# A nanobody against the helical face of the DivIB POTRA domain

The nanobody covered a helix and the loop that follows it on the POTRA domain of DivIB, a cell division protein from Streptococcus pyogenes serotype M2. This surface presented two arginines, a glutamate and a leucine along the helix, then a proline, a tryptophan and accessible backbone in the loop. All structures and outcomes described here were calculated, and only experiments could confirm them.

Target sequence: SKKKEFSVRGNHQTNLDELIKASKVKASDYWLTLLISPGQYERPILRTIPWVKSVHLSYHFPNHFLFNVIEF

Starting nanobody: QVQLVESGGGMVQPGGSLRLSCAASGFTSSVYFMSWVRRAPGKGPEWVSTINLSDGSTSYADSVKGRFTISRDNAKNTLYLQMNSLKPEDTALYYCTARSVDDYGDDYDVKDYWGQGTQVTVSS

Predicted starting complex, target first:
Amino acid sequence: SKKKEFSVRGNHQTNLDELIKASKVKASDYWLTLLISPGQYERPILRTIPWVKSVHLSYHFPNHFLFNVIEF
Amino acid sequence: QVQLVESGGGMVQPGGSLRLSCAASGFTSSVYFMSWVRRAPGKGPEWVSTINLSDGSTSYADSVKGRFTISRDNAKNTLYLQMNSLKPEDTALYYCTARSVDDYGDDYDVKDYWGQGTQVTVSS
């Protein structure tokens, strides 16, 4: 219930754990930061995972976050 | 702007070696990494290898680990891919790519730059 829940869609090579790690998201981050400033978590992915063409982090109430990925 | 020109492709027998080069120009400080991507006949692009331009760290697709080595010559702004123990499945058009990620406030822009590609054909 306190825990952020993540999922991924559109991936073929990349798994969820790799995305979470690359995004630098922390358990202590405010969920509102993920909602208002998703780019803060998206750009480290784009800087480190070259086969990810684009990524969009979206929020689904109350604690679910989706990485929507397009790969090459 | 950024220009990438590949060379070094050719025909080689299985087990052979080739060294690809990518001459780069027009780089800005926002270019974070360069990569090799290949496209086999009738297939979509497949990432091969990446080098981080700030710390020099490298990564490879599982299919090429231990056989391919990415490197760069900072003075000449040139990217290399040494390909050893080549297999017929390595036959593809190989592209040199670069990615920039520009920050502005809370937003960012991503640009991917592509060369024209150099053909590698591995057949007996």

Residues are numbered sequentially along each chain, without an antibody numbering scheme. At the start, the binder's CDR3 lay along the target helix from Gly39 to Arg47, CDR1 met Arg47, and binder residues Phe33, Trp47 and Thr50 gathered around target Pro50. Each step was compared with the parent sequence, meaning the best design up to that point.

## Aromatic side chains along the helix

The first step, Y32F, removed the hydroxyl from a CDR1 tyrosine that lay against target Arg47 and hydrogen-bonded to it. Predicted binding was essentially unchanged, and the mutation was not kept. Phe32 still rested on Arg47, while binder Arg99 gained hydrogen bonds to the backbone of target Ile49 and Pro50. The hydroxyl's bond appeared either dispensable or easily compensated.

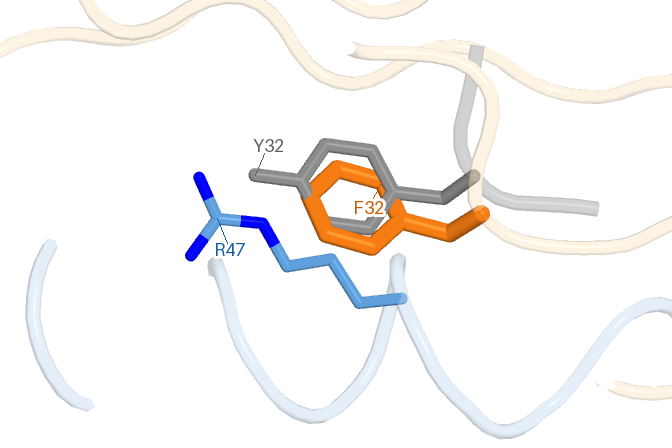
Y32F beside target Arg47, with the old side chain in gray, the new one in orange and target residues in blue. In every panel, a dashed line is a polar contact in that particular model; the text goes by what most predictions agree on, which may be fewer bonds.

Y108F made the same change in CDR3, where Tyr108 touched target Gly39, Glu42, Arg43 and Leu46 and hydrogen-bonded to Glu42. The variant ranked lower and was dropped. Its pose was too uncertain to describe, but since only the hydroxyl had been removed, the bond to Glu42 probably mattered.

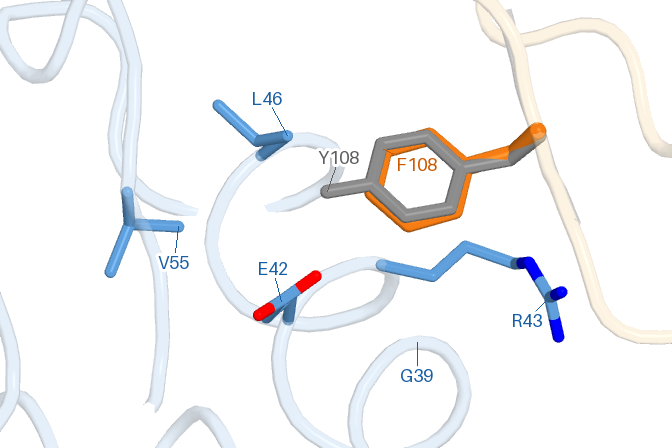
Y108F with target Gly39, Glu42, Arg43, Leu46 and Val55.

## Around the target's two arginines

F33D+D103Y altered two loops together. Binder Phe33 had leaned on target Arg47 and Pro50, while Asp103 had touched Arg43 and formed salt bridges with both arginines. The calculation strongly disfavored the pair, and the parent sequence stayed. Neither new residue could be placed reliably, and this step alone could not divide the loss between them.

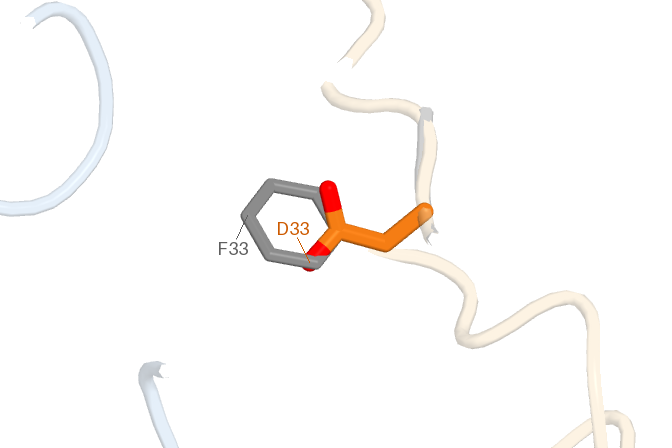
F33D, with the old binder superimposed on the new pose and no target residue near enough to draw.

D103Y was then tried alone, replacing the aspartate that bridged target Arg43 and Arg47. Predicted binding was weaker, though less so than for the pair, and the mutation was discarded. Again no dependable pose emerged. A rigid ring may have fitted poorly beside the arginines, and the larger loss in the pair suggested that F33D had carried its own cost.

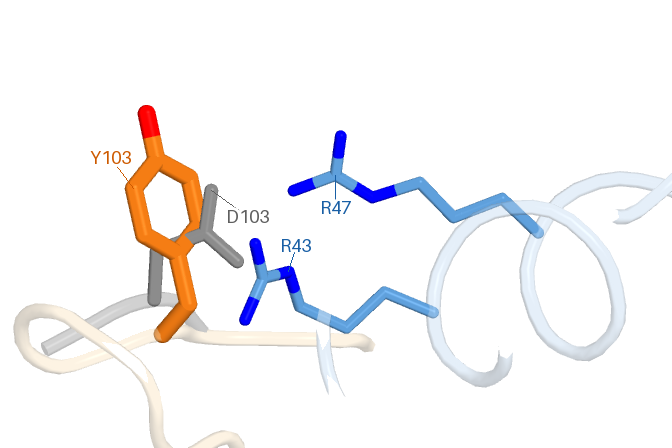
D103Y beside target Arg43 and Arg47.

V101E put a carboxylate in CDR3 where valine had contacted target Leu46 and Arg47. It ranked level with the parent sequence and was not adopted. Despite the nearby arginines, Glu101 found no lasting partner. Other contacts shifted: binder Asp107 replaced Asp103 in the salt bridge to target Arg43, and binder Trp47 traded target Pro50 for Phe72. These adjustments may have offset the loss of the valine's contacts.

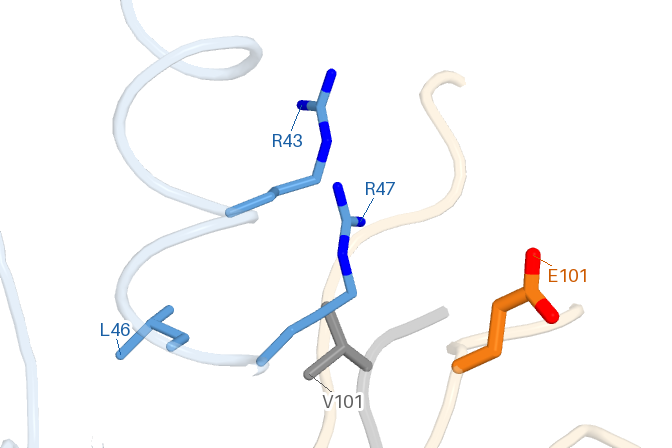
V101E with target Arg43, Leu46 and Arg47.

D103R reversed the charge of the binder residue paired with both target arginines. The modelled interaction held about steady, so the parent sequence was retained. Arg103 lay against target Arg43 despite their like charges, and binder Asp106 gained contact with target Ser37 and a hydrogen bond to the Gly39 backbone. Negative charge at position 103 thus seemed unnecessary, perhaps because a flexible side chain let the loop compensate.

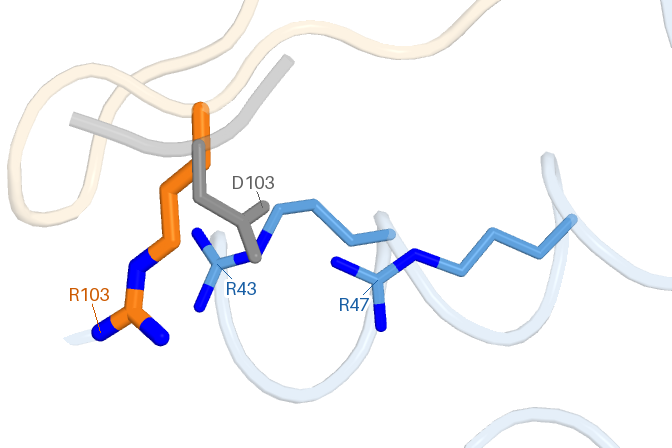
D103R beside target Arg43 and Arg47.

## CDR2 and the end of the helix

N52Y placed a tyrosine in CDR2, where asparagine had made no consistent contact with the target. Predicted binding became much stronger, and this design became the parent sequence. Tyr52 settled against target Thr48 and hydrogen-bonded to its backbone, while binder Arg99 added a bond to the backbone of target Ile49. The longer side chain probably crossed a gap that asparagine could not span.

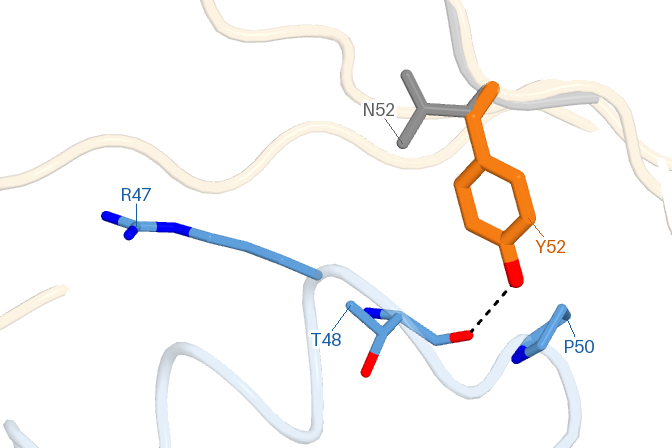
N52Y with target Arg47, Thr48 and Pro50.

On that background, Y32E exchanged the tyrosine that touched and hydrogen-bonded to target Arg47 for an acid. The calculation had no real preference, and Tyr32 stayed. Glu32 kept the contact and formed a salt bridge with Arg47. The ion pair apparently offered no net advantage, possibly because both charges had to give up some water to form it.

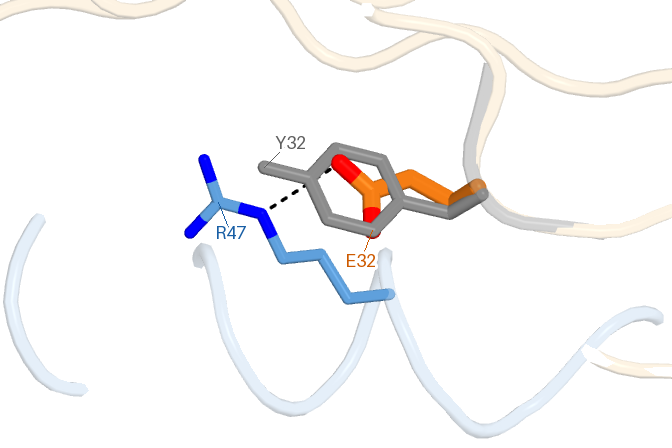
Y32E beside target Arg47.

V101W introduced a large indole at the valine resting on target Leu46 and Arg47. The design ranked far lower and was set aside. Trp101 touched Arg47 but no longer Leu46. Although the framework gained contact with target Phe72, binder Asp103 lost its salt bridge to Arg43, and hydrogen bonds from binder Tyr32 and Arg99 disappeared. Since glutamate had been tolerated here without touching Leu46, excess bulk was the likelier cause.

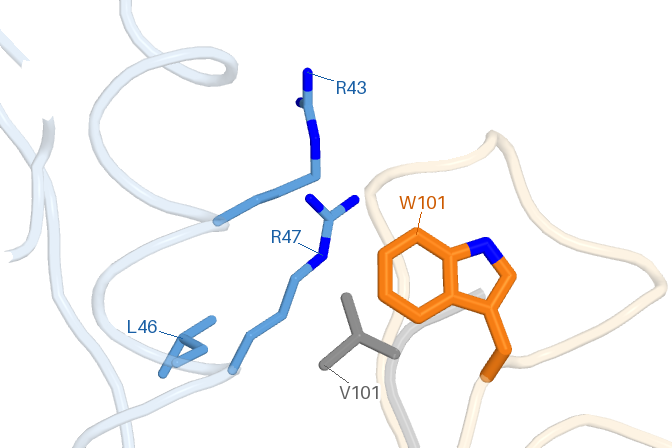
V101W with target Arg43, Leu46 and Arg47.

Y52Q+V101I changed both the tyrosine on target Thr48 and the valine on Leu46 and Arg47. Predicted binding stayed about the same, and the pair was not carried forward. Gln52 hydrogen-bonded to the backbone of target Arg47, and Ile101 reached Arg43 as well as the valine's partners. Glutamine may also have been long enough to serve at position 52, although a gain from one mutation could have hidden a loss from the other.

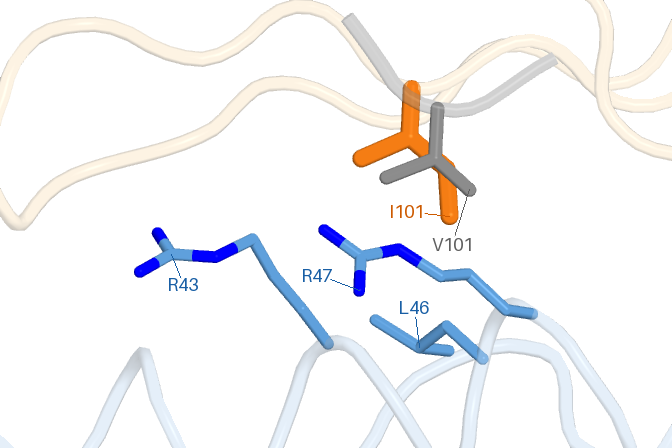
V101I with target Arg43, Leu46 and Arg47.

## CDR3 and CDR1 across the helical face

Y108R offered a positive charge to target Glu42, replacing the tyrosine that bonded to it and covered Gly39, Arg43 and Leu46. The modelled interaction got much weaker, so Tyr108 remained. Arg108 did form the salt bridge, and touched target Gly39 and His56, but it left Arg43 and Leu46. Binder Asp103 also lost its bridge to Arg43. Together with Y108F, this suggested that the site needed both the ring and its hydroxyl.

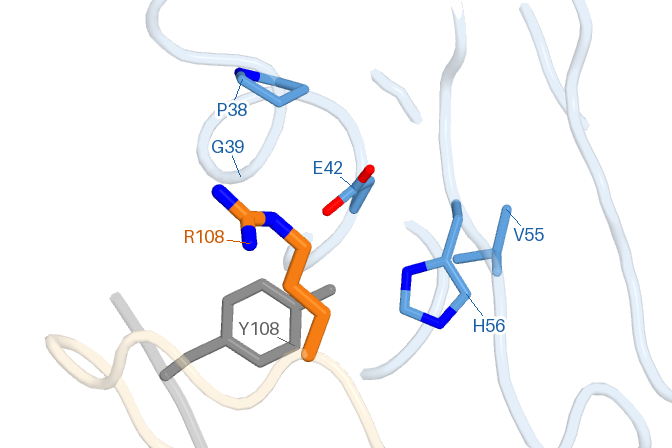
Y108R with target Pro38, Gly39, Glu42, Val55 and His56, the old binder superimposed on the new pose.

Y32P put proline in place of the CDR1 tyrosine that lay on target Arg47 and hydrogen-bonded to it. The ranking hardly moved, leaving the parent sequence in place. Pro32 still touched Arg47, while binder Val101 gained a backbone hydrogen bond to that arginine and lost contact with Leu46. Position 32 again appeared to accept quite different side chains.

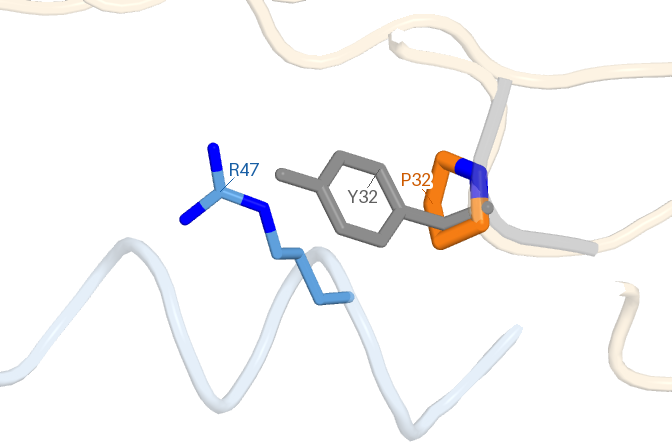
Y32P beside target Arg47.

V101I+D109E enlarged two CDR3 residues by one carbon each: the valine on target Leu46 and Arg47, and an aspartate with no regular target partner. The pair ranked slightly higher and joined N52Y in the parent sequence. Ile101 kept the valine's contacts, Glu109 remained unengaged, and binder Tyr32 lost its hydrogen bond to Arg47. The contacts did not explain the small gain, and neither mutation could be credited alone.

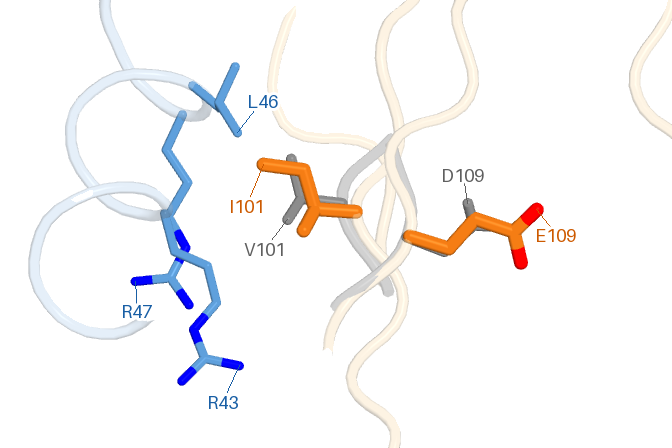
V101I+D109E with target Arg43, Leu46 and Arg47.

Y32P was tried again in this new parent sequence, where Tyr32 only rested against target Arg47. This time it was slightly disfavored by the calculation and was left out. Pro32 preserved the contact, and binder Arg99 gained a bond to the backbone of target Pro50, so nothing in the contacts accounted for the dip.

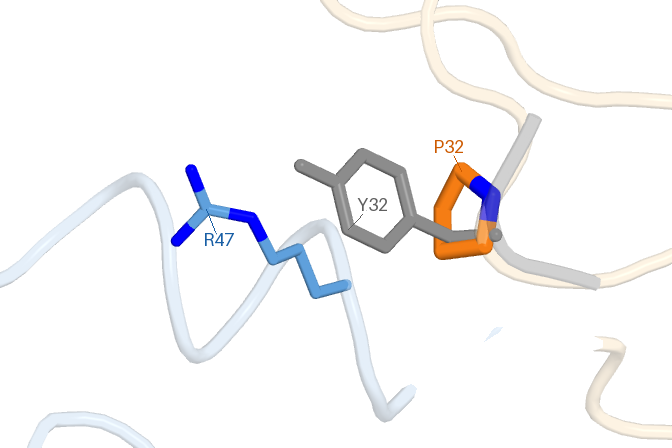
Y32P and target Arg47.

D103Q substituted a neutral amide for an aspartate whose target contact was by now a salt bridge to Arg43. Predicted binding was stronger, and the mutation entered the parent sequence. Gln103 lay against Arg43 and hydrogen-bonded to both arginines. Binder Asp106 also gained contacts with target Ser37 and Gly39, including a bond to the Gly39 backbone. A flexible, neutral side chain plausibly reached both arginines without the rigid bulk of tyrosine or the repelling charge of arginine.

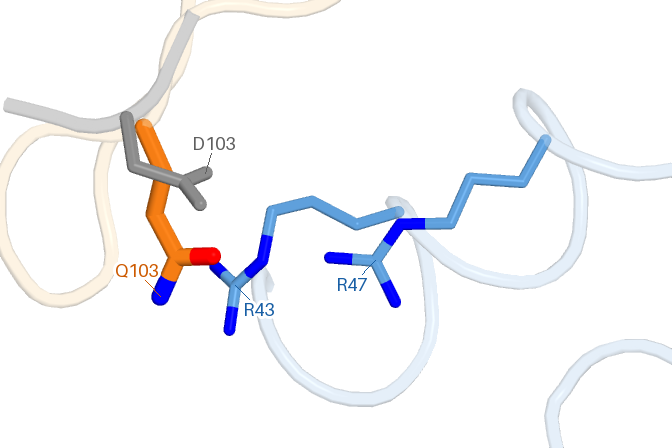
D103Q beside target Arg43 and Arg47.

R99Y+D106N changed two polar residues in CDR3. Arg99 had touched target Leu46 and hydrogen-bonded to the backbone of Leu46 and Val52. Asp106 had sat against target Ser37 and Gly39, bonded to the backbone of Gly39 and Gln40, and held Arg43 through a salt bridge and its own backbone. The variant ranked far lower and was rejected. It gave no trustworthy pose. Disruption of these polar networks was a reasonable explanation, but the two mutations were never separated.

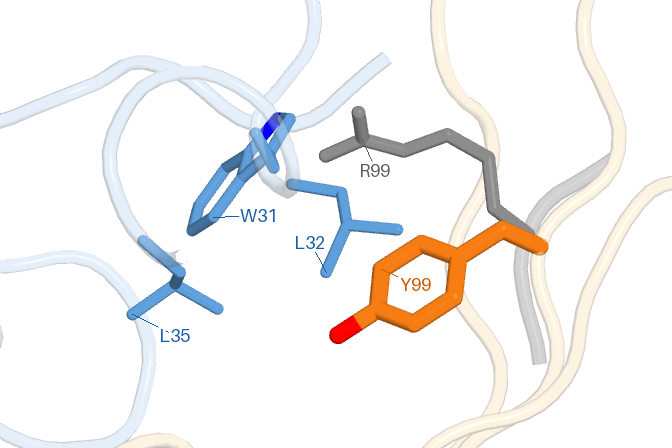
R99Y with target Trp31, Leu32 and Leu35, the old binder superimposed on the new pose.

## The whole interface

The best design was N52Y+V101I+D103Q+D109E. It ranked far higher than the starting nanobody, and its interface was predicted with confidence.

Final sequence: QVQLVESGGGMVQPGGSLRLSCAASGFTSSVYFMSWVRRAPGKGPEWVSTIYLSDGSTSYADSVKGRFTISRDNAKNTLYLQMNSLKPEDTALYYCTARSIDQYGDDYEVKDYWGQGTQVTVSS

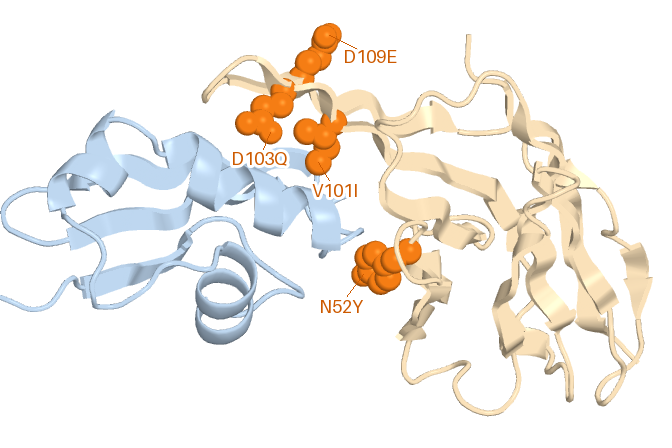
The final complex, with the target in pale blue, the binder in pale orange and side chains that differ from the start as orange spheres.

The predictions favored a binder that covered the helix and hydrogen-bonded to the target backbone at both ends of it. The clearest gain came from tyrosine at binder position 52, reaching target Thr48. Along the helix, the preferred residues were tyrosine at 108 for target Glu42 and Leu46, glutamine at 103 for the two arginines, and a modest aliphatic side chain at 101. Binder Phe33, Arg99 and Asp106 also looked worth preserving, although they were changed only in pairs. Binder Trp47 and Thr50 stayed on target Pro50 but were never varied, and position 32 was permissive.

The calculation disfavored large aromatics at 101 and 103, and the loss of either ring or hydroxyl at 108. Adding an opposite charge beside a charged target residue brought no predicted gain at 32 or 101 and a large loss at 108. On this surface, the predictions favored side chains with suitable reach, shape and hydrogen bonding over simple charge matching.